Q: What is the target?

A: It is an Hpt domain-containing protein from Dyella, possibly just one domain of it. The binder is a nanobody.

Q: Where does the nanobody sit, given these sequences?

Target: MRPVPAHRSSLIHSAEAREIFISGCEADLKVIRRAQRSRDKDSLFRRLHALRGALIVFGETETAVLCEHAEEDLRRHSVSTCAATLRHFEEAIRAVIEIYKRCHGCDGARRRDQQTGRDRL

Starting nanobody: QVQLQESGGGLVQAGGSLRLSCAASGNIDYINFMGWYRQAPGKERELVAGIFDNGNTIYADSVKGRFTISRDNAKNTVYLQMNSLKPEDTAVYYCAVLGTLPDDPYGWYNYWGQGTQVTVSS

A: It lies against two helical stretches of the target, one carrying Leu11, Ala17 and Ile20, the other His49, Gly53, Ile56 and Val57. Numbering runs sequentially along each chain, not by an antibody scheme. All structures and outcomes here are computed, and nothing is measured in a lab. Each candidate is compared with the baseline, the best design so far.

Q: What does Asn32Phe do in CDR1?

A: It is predicted to be strongly advantageous and becomes the baseline. Asn32 only grazes the target's Ala50, Gly53 and Ala54, whereas Phe32 packs on Gly53, Ala54 and Val57. Glycine and alanine leave a shallow, nonpolar stretch of helix, which a flat ring probably covers better than a polar amide.

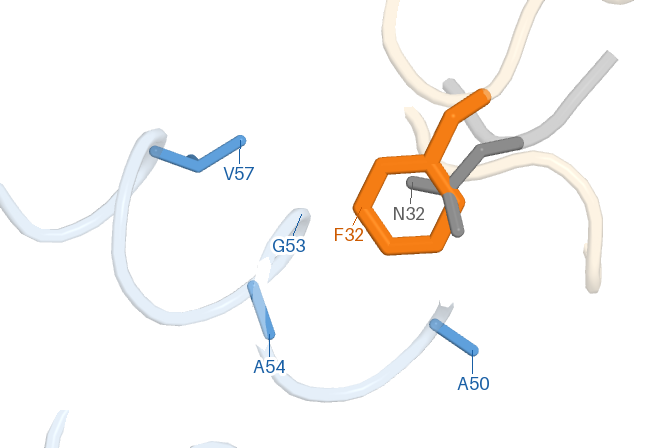
Asn32Phe beside target Ala50, Gly53, Ala54 and Val57, with the old side chain gray, the new one orange and target residues blue. The close-ups each come from a single predicted structure, whose polar contacts are dashed; some don't hold up in repeat predictions, and the text doesn't count them.

Q: What about Thr100Glu with Tyr109Arg in CDR3?

A: The pair is predicted to be tolerated, leaving the baseline unchanged. Glu100 turns a faint contact with the target's His49 into a hydrogen bond, but the binder's Tyr106 loses its backbone bond to that histidine. Tyr109 brushes target Arg2, while Arg109 finds no lasting partner. Gains and losses may cancel.

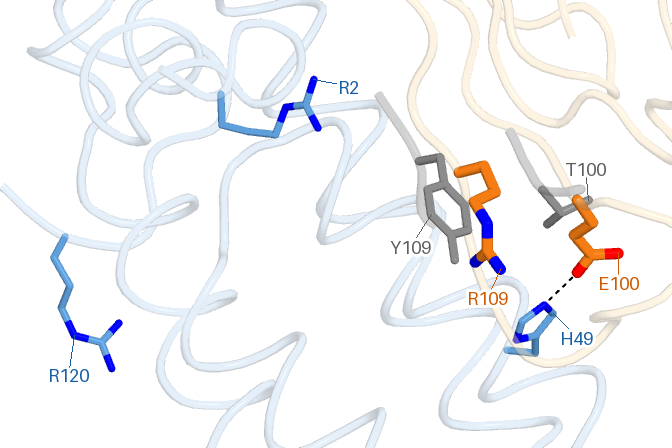
Tyr109Arg and Thr100Glu with target Arg2, His49 and Arg120.

Q: And Ile58Trp in CDR2 with Tyr106Glu in CDR3?

A: This candidate is predicted to be severely damaging, and the nanobody docks differently. Ile58 rests on the target's Leu11 and Ala17; Trp58 lies on Leu11 and Ser10, bonding to the serine's backbone. Tyr106 packs on target Phe45 and Arg75 and makes backbone hydrogen bonds with His49 and Arg52, while Glu106 merely skims Ala27. Losing the ring could be costly, but so could the bulkier tryptophan.

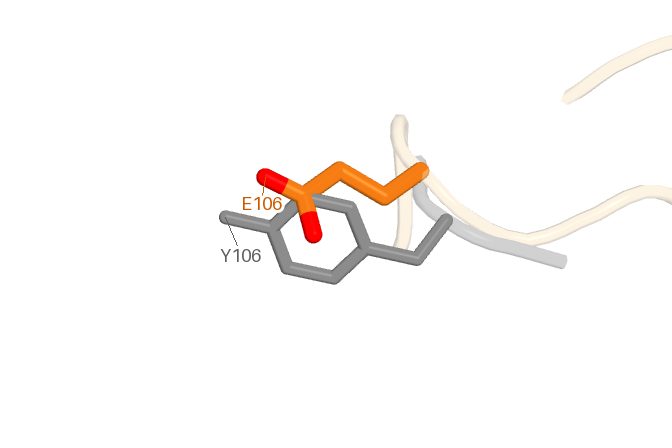
Tyr106Glu, with the old binder laid onto the new pose and no target residue close enough to draw.

Q: How does Asn56Gly with Gly107Glu fare?

A: It is predicted to be very damaging, with no reliable binding arrangement. In the baseline, the binder's Asn56 and Gly107 only brush target Ile20 and His49, respectively, so lost contacts explain little. Adding a glycine to CDR2 or removing one from CDR3 could alter either loop's shape.

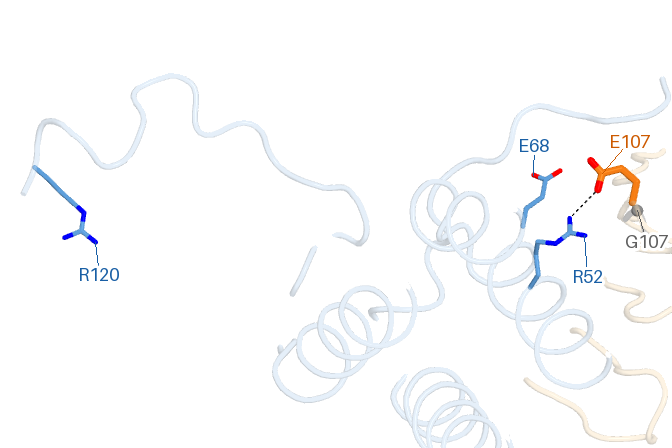
Gly107Glu with target Arg52, Glu68 and Arg120.

Q: What happens with Trp108His in CDR3?

A: A heavily damaging effect is predicted, again without a dependable pose. Trp108 hydrogen-bonds to the backbone of the target's His49 and packs across His49, Arg52, Gly53 and Ile56. Histidine can also donate a hydrogen bond, but its smaller, more polar ring probably cannot cover that surface.

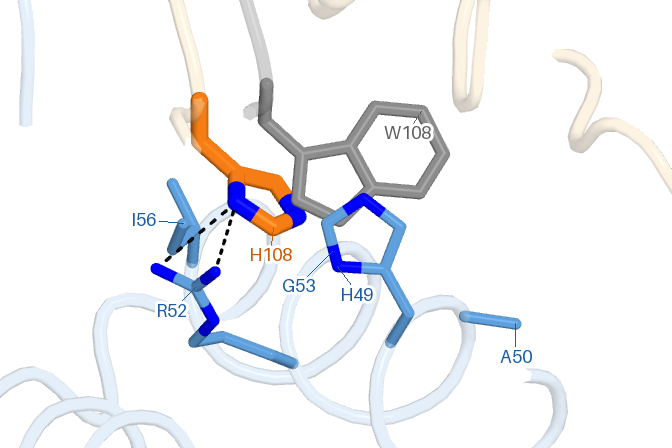
Trp108His with target His49, Ala50, Arg52, Gly53 and Ile56.

Q: What about Phe32Leu together with Asn110Arg in CDR3?

A: Together they are predicted to be tolerated, and neither is kept. Leu32 retains the target's Gly53 but lets go of Ala54 and Val57. At binder position 110, a faint contact with target Pro3 gives way to an equally faint one with target Ile56.

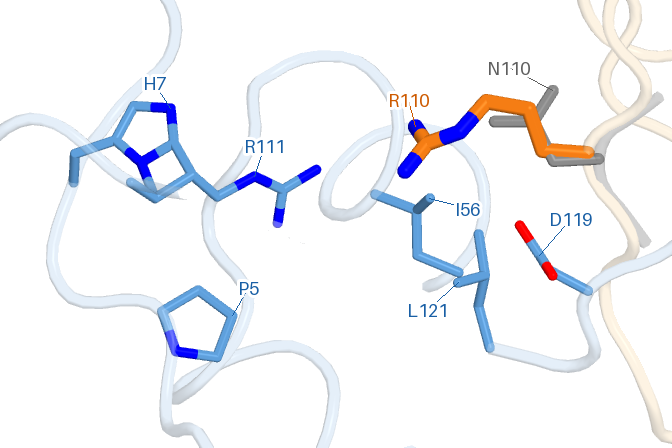
Asn110Arg with target Pro5, His7, Ile56, Arg111, Asp119 and Leu121.

Q: And Asn110Arg alone?

A: With Phe32 in place, it is predicted to be advantageous and joins the baseline. The pose shifts to engage the target's C-terminal tail. Where Asn110 only grazes target Pro3, the binder's Arg110 pairs backbone to backbone with Asp119 and packs on Leu121, despite the like charge of target Arg111 nearby. The binder's Trp108 gains a backbone bond with Leu121, Tyr109 packs on Arg118, and framework Glu44 meets the target's own Arg110. The comparison suggests that Leu32 cancels this benefit in the previous candidate.

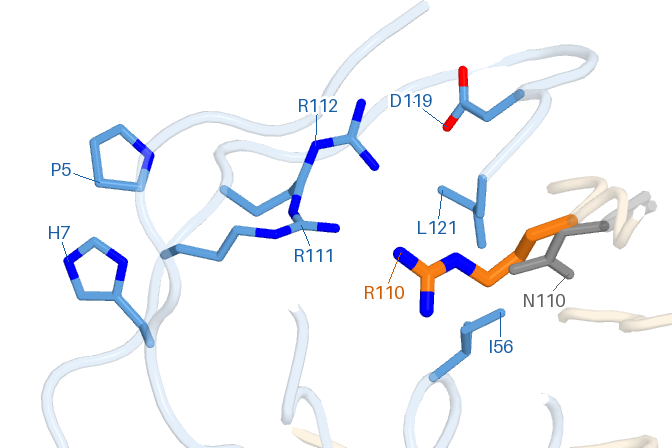
Asn110Arg with target Pro5, His7, Ile56, Arg111, Arg112, Asp119 and Leu121.

Q: What do Asn56Ile and Ile58Leu do in CDR2?

A: This pair is predicted to be advantageous, and both edits carry forward. The binder's Asn56 has no persistent contact, but its replacement packs on target Ile20. Binder position 58 keeps target Ala17 and trades Leu11 for Ile20 and Phe58. Two aliphatic side chains now meet a hydrophobic patch, a plausible source of the gain, though their shares cannot be separated.

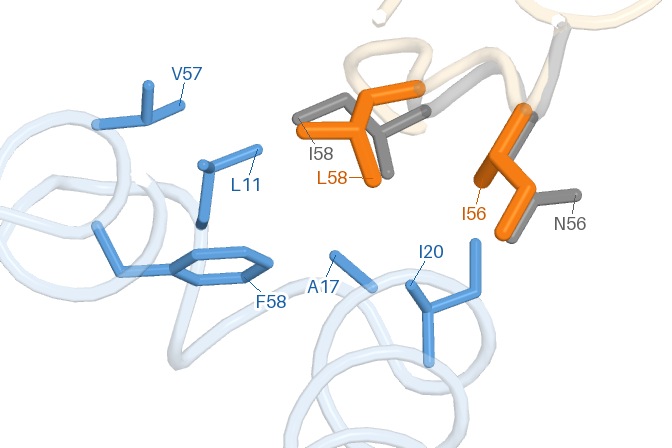
Ile58Leu and Asn56Ile with target Leu11, Ala17, Ile20, Val57 and Phe58.

Q: How does Trp108His fare on this baseline?

A: It is still predicted to be severely damaging. His108 keeps the hydrogen bonds to the backbones of target His49 and Leu121 and adds one to Arg52, but no longer covers Gly53. The binder's Phe32 also loses Ala54, and Tyr106 its bond to His49. Tryptophan's broad surface apparently matters more than an extra hydrogen bond.

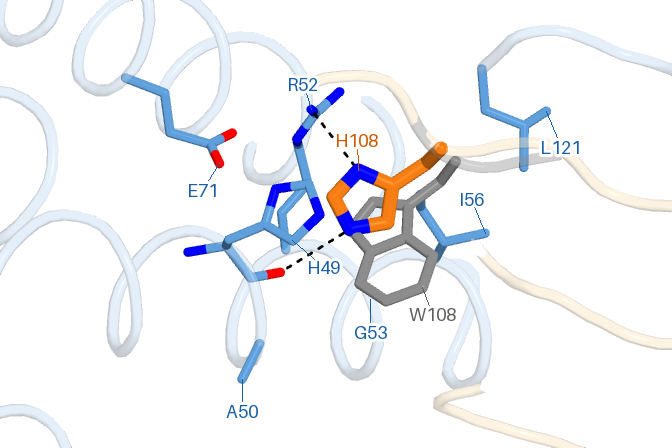
Trp108His with target His49, Ala50, Arg52, Gly53, Ile56, Glu71 and Leu121.

Q: What about Phe52Met in CDR2?

A: The edit is predicted to be damaging, although both side chains pack on the target's Val57. The binder's Phe32 regains Val57, but Leu58 loses its packing on Ala17, and Lys64 its packing on Glu16. A flexible methionine may support the surrounding interface less well than a rigid ring.

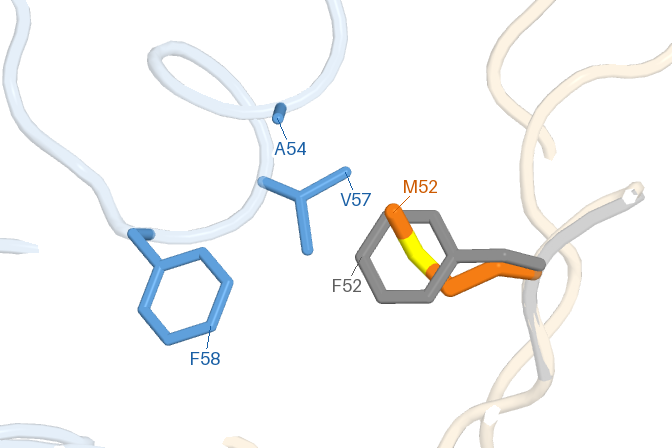
Phe52Met with target Ala54, Val57 and Phe58.

Q: And Phe52Trp?

A: That too is predicted to be damaging. Trp52 keeps the target's Val57 and reaches Phe58, while the binder's Leu58 loses Phe58 and picks up Leu11. Binder Pro105 also gains a backbone bond to His49. These contacts do not clearly explain the decline, though the larger ring may displace its neighbor.

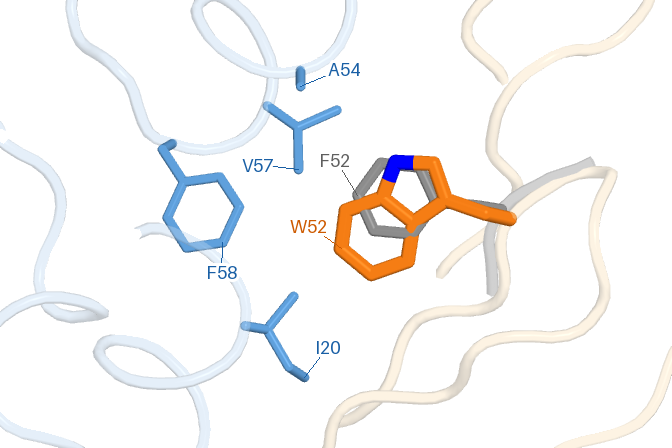
Phe52Trp with target Ile20, Ala54, Val57 and Phe58.

Q: What does Leu98Trp do in CDR3?

A: It is predicted to be strongly damaging. Leu98 fits against the target's Gly53 and Ile56, whereas Trp98 lies on Ile56 and Val57, and the pose moves. Binder Pro105 gains a bond to His49, but three links to the tail disappear: the salt bridge from Asp104 and the hydrogen bond from Tyr109, both to target Arg120, and Trp108's backbone bond with Leu121. Tryptophan is probably too bulky here.

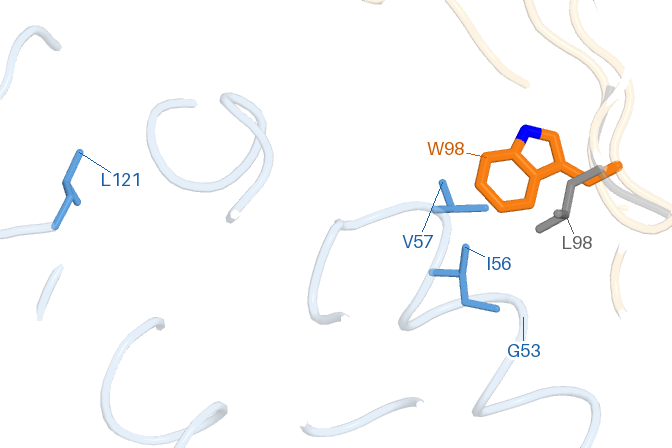
Leu98Trp with target Gly53, Ile56, Val57 and Leu121.

Q: What about the binder edit Arg110Lys?

A: Lysine is predicted to be tolerated, so the baseline keeps arginine. The pose shifts, and Lys110 gives up target Asp119 and Leu121, just brushing Met1. The same three tail links vanish as with Leu98Trp. The contacts leave the unchanged outcome unexplained, and caution against treating those links as essential.

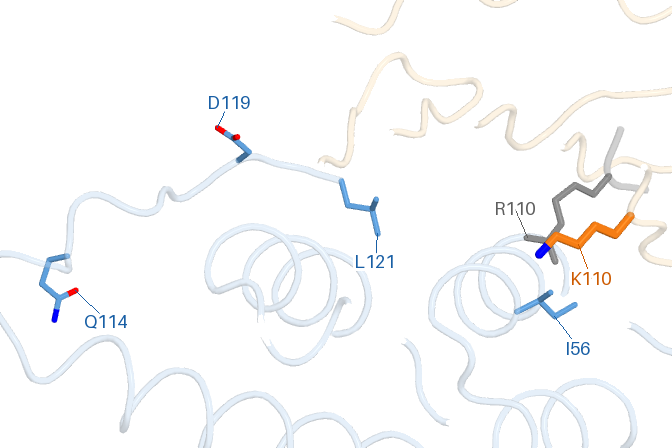
Arg110Lys with target Ile56, Gln114, Asp119 and Leu121.

Q: How does Phe52Pro with Tyr59Ser fare in CDR2?

A: The combination is predicted to be highly damaging and yields no trustworthy pose. It removes the ring packed on the target's Val57 and a tyrosine that lightly touches Ser14. Proline also restricts the backbone and lacks an amide hydrogen, so it may distort CDR2, though Ser59 could contribute too.

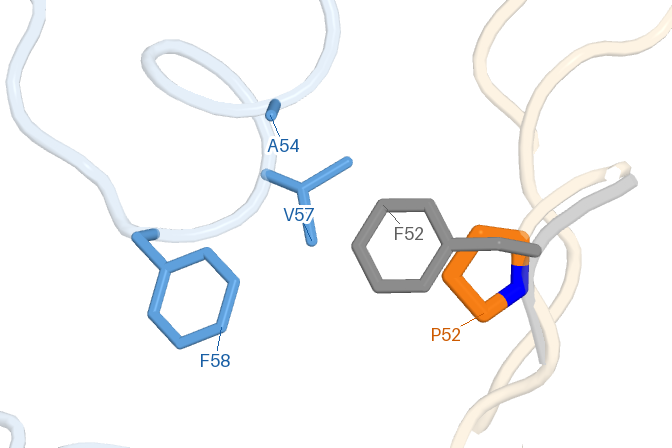
Phe52Pro with target Ala54, Val57 and Phe58.

Q: And Phe32Tyr with Thr100Asn?

A: These are predicted to be damaging together. Like phenylalanine, Tyr32 packs on the target's Gly53 and Ala54; like threonine, Asn100 only grazes His49. The binder's Tyr106 loses its bond to His49, but that also happens in a tolerated candidate. The cause is unclear, although an added hydroxyl may suit the nonpolar patch poorly.

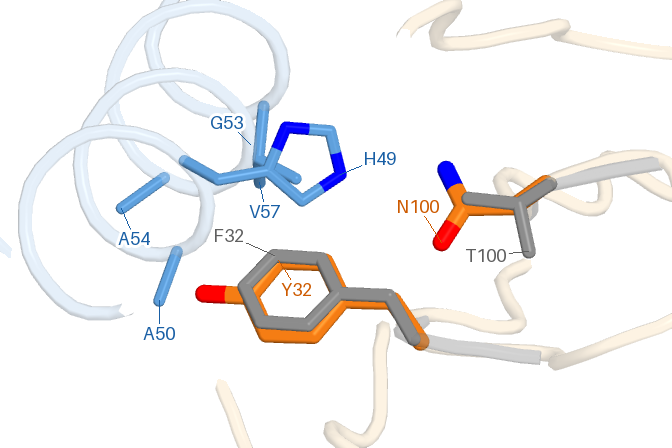
Phe32Tyr and Thr100Asn with target His49, Ala50, Gly53, Ala54 and Val57.

Q: Which design comes out best?

A: The one carrying Asn32Phe, Asn56Ile, Ile58Leu and Asn110Arg. It is predicted to be far better than the start, with a confidently modelled interface.

Final nanobody: QVQLQESGGGLVQAGGSLRLSCAASGNIDYIFFMGWYRQAPGKERELVAGIFDNGITLYADSVKGRFTISRDNAKNTVYLQMNSLKPEDTAVYYCAVLGTLPDDPYGWYRYWGQGTQVTVSS

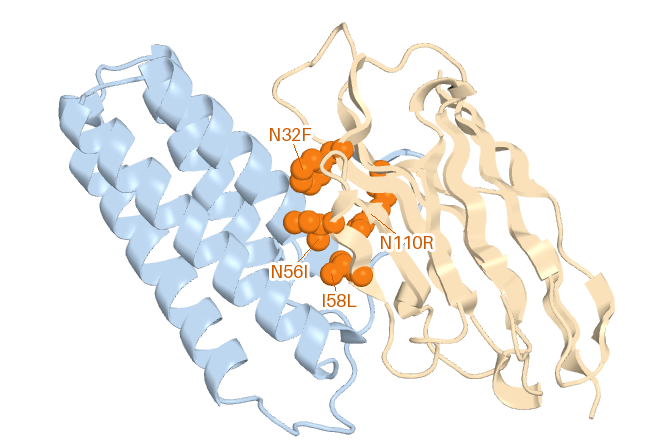
The whole final complex, with the target pale blue, the binder pale orange and side chains that differ from the start as orange spheres.

Q: What does this target want from a binder?

A: The predictions favor closely fitted hydrophobic cover for the target helix running from His49 to Val57. On the binder, that means phenylalanine at 32, broad tryptophan at 108, medium-sized leucine at 98, and phenylalanine at 52, where both a flexible chain and a larger ring do worse. Aliphatic side chains at 56 and 58 are favored as a pair against the target's Ala17, Ile20 and Phe58. A long basic residue suits binder position 110, though the tail contacts are less certain.

Binder Tyr106 appears worth keeping, although it is never changed alone. So do the unedited Phe33 and Leu47, which pack on target Val57 and Leu11, and Asp61 and Lys64, which make polar links to Ser14 and Glu16. The predictions argue against shrinking Trp108 to histidine or enlarging 52 or 98 to tryptophan and, more tentatively, against adding proline or moving glycines in the loops.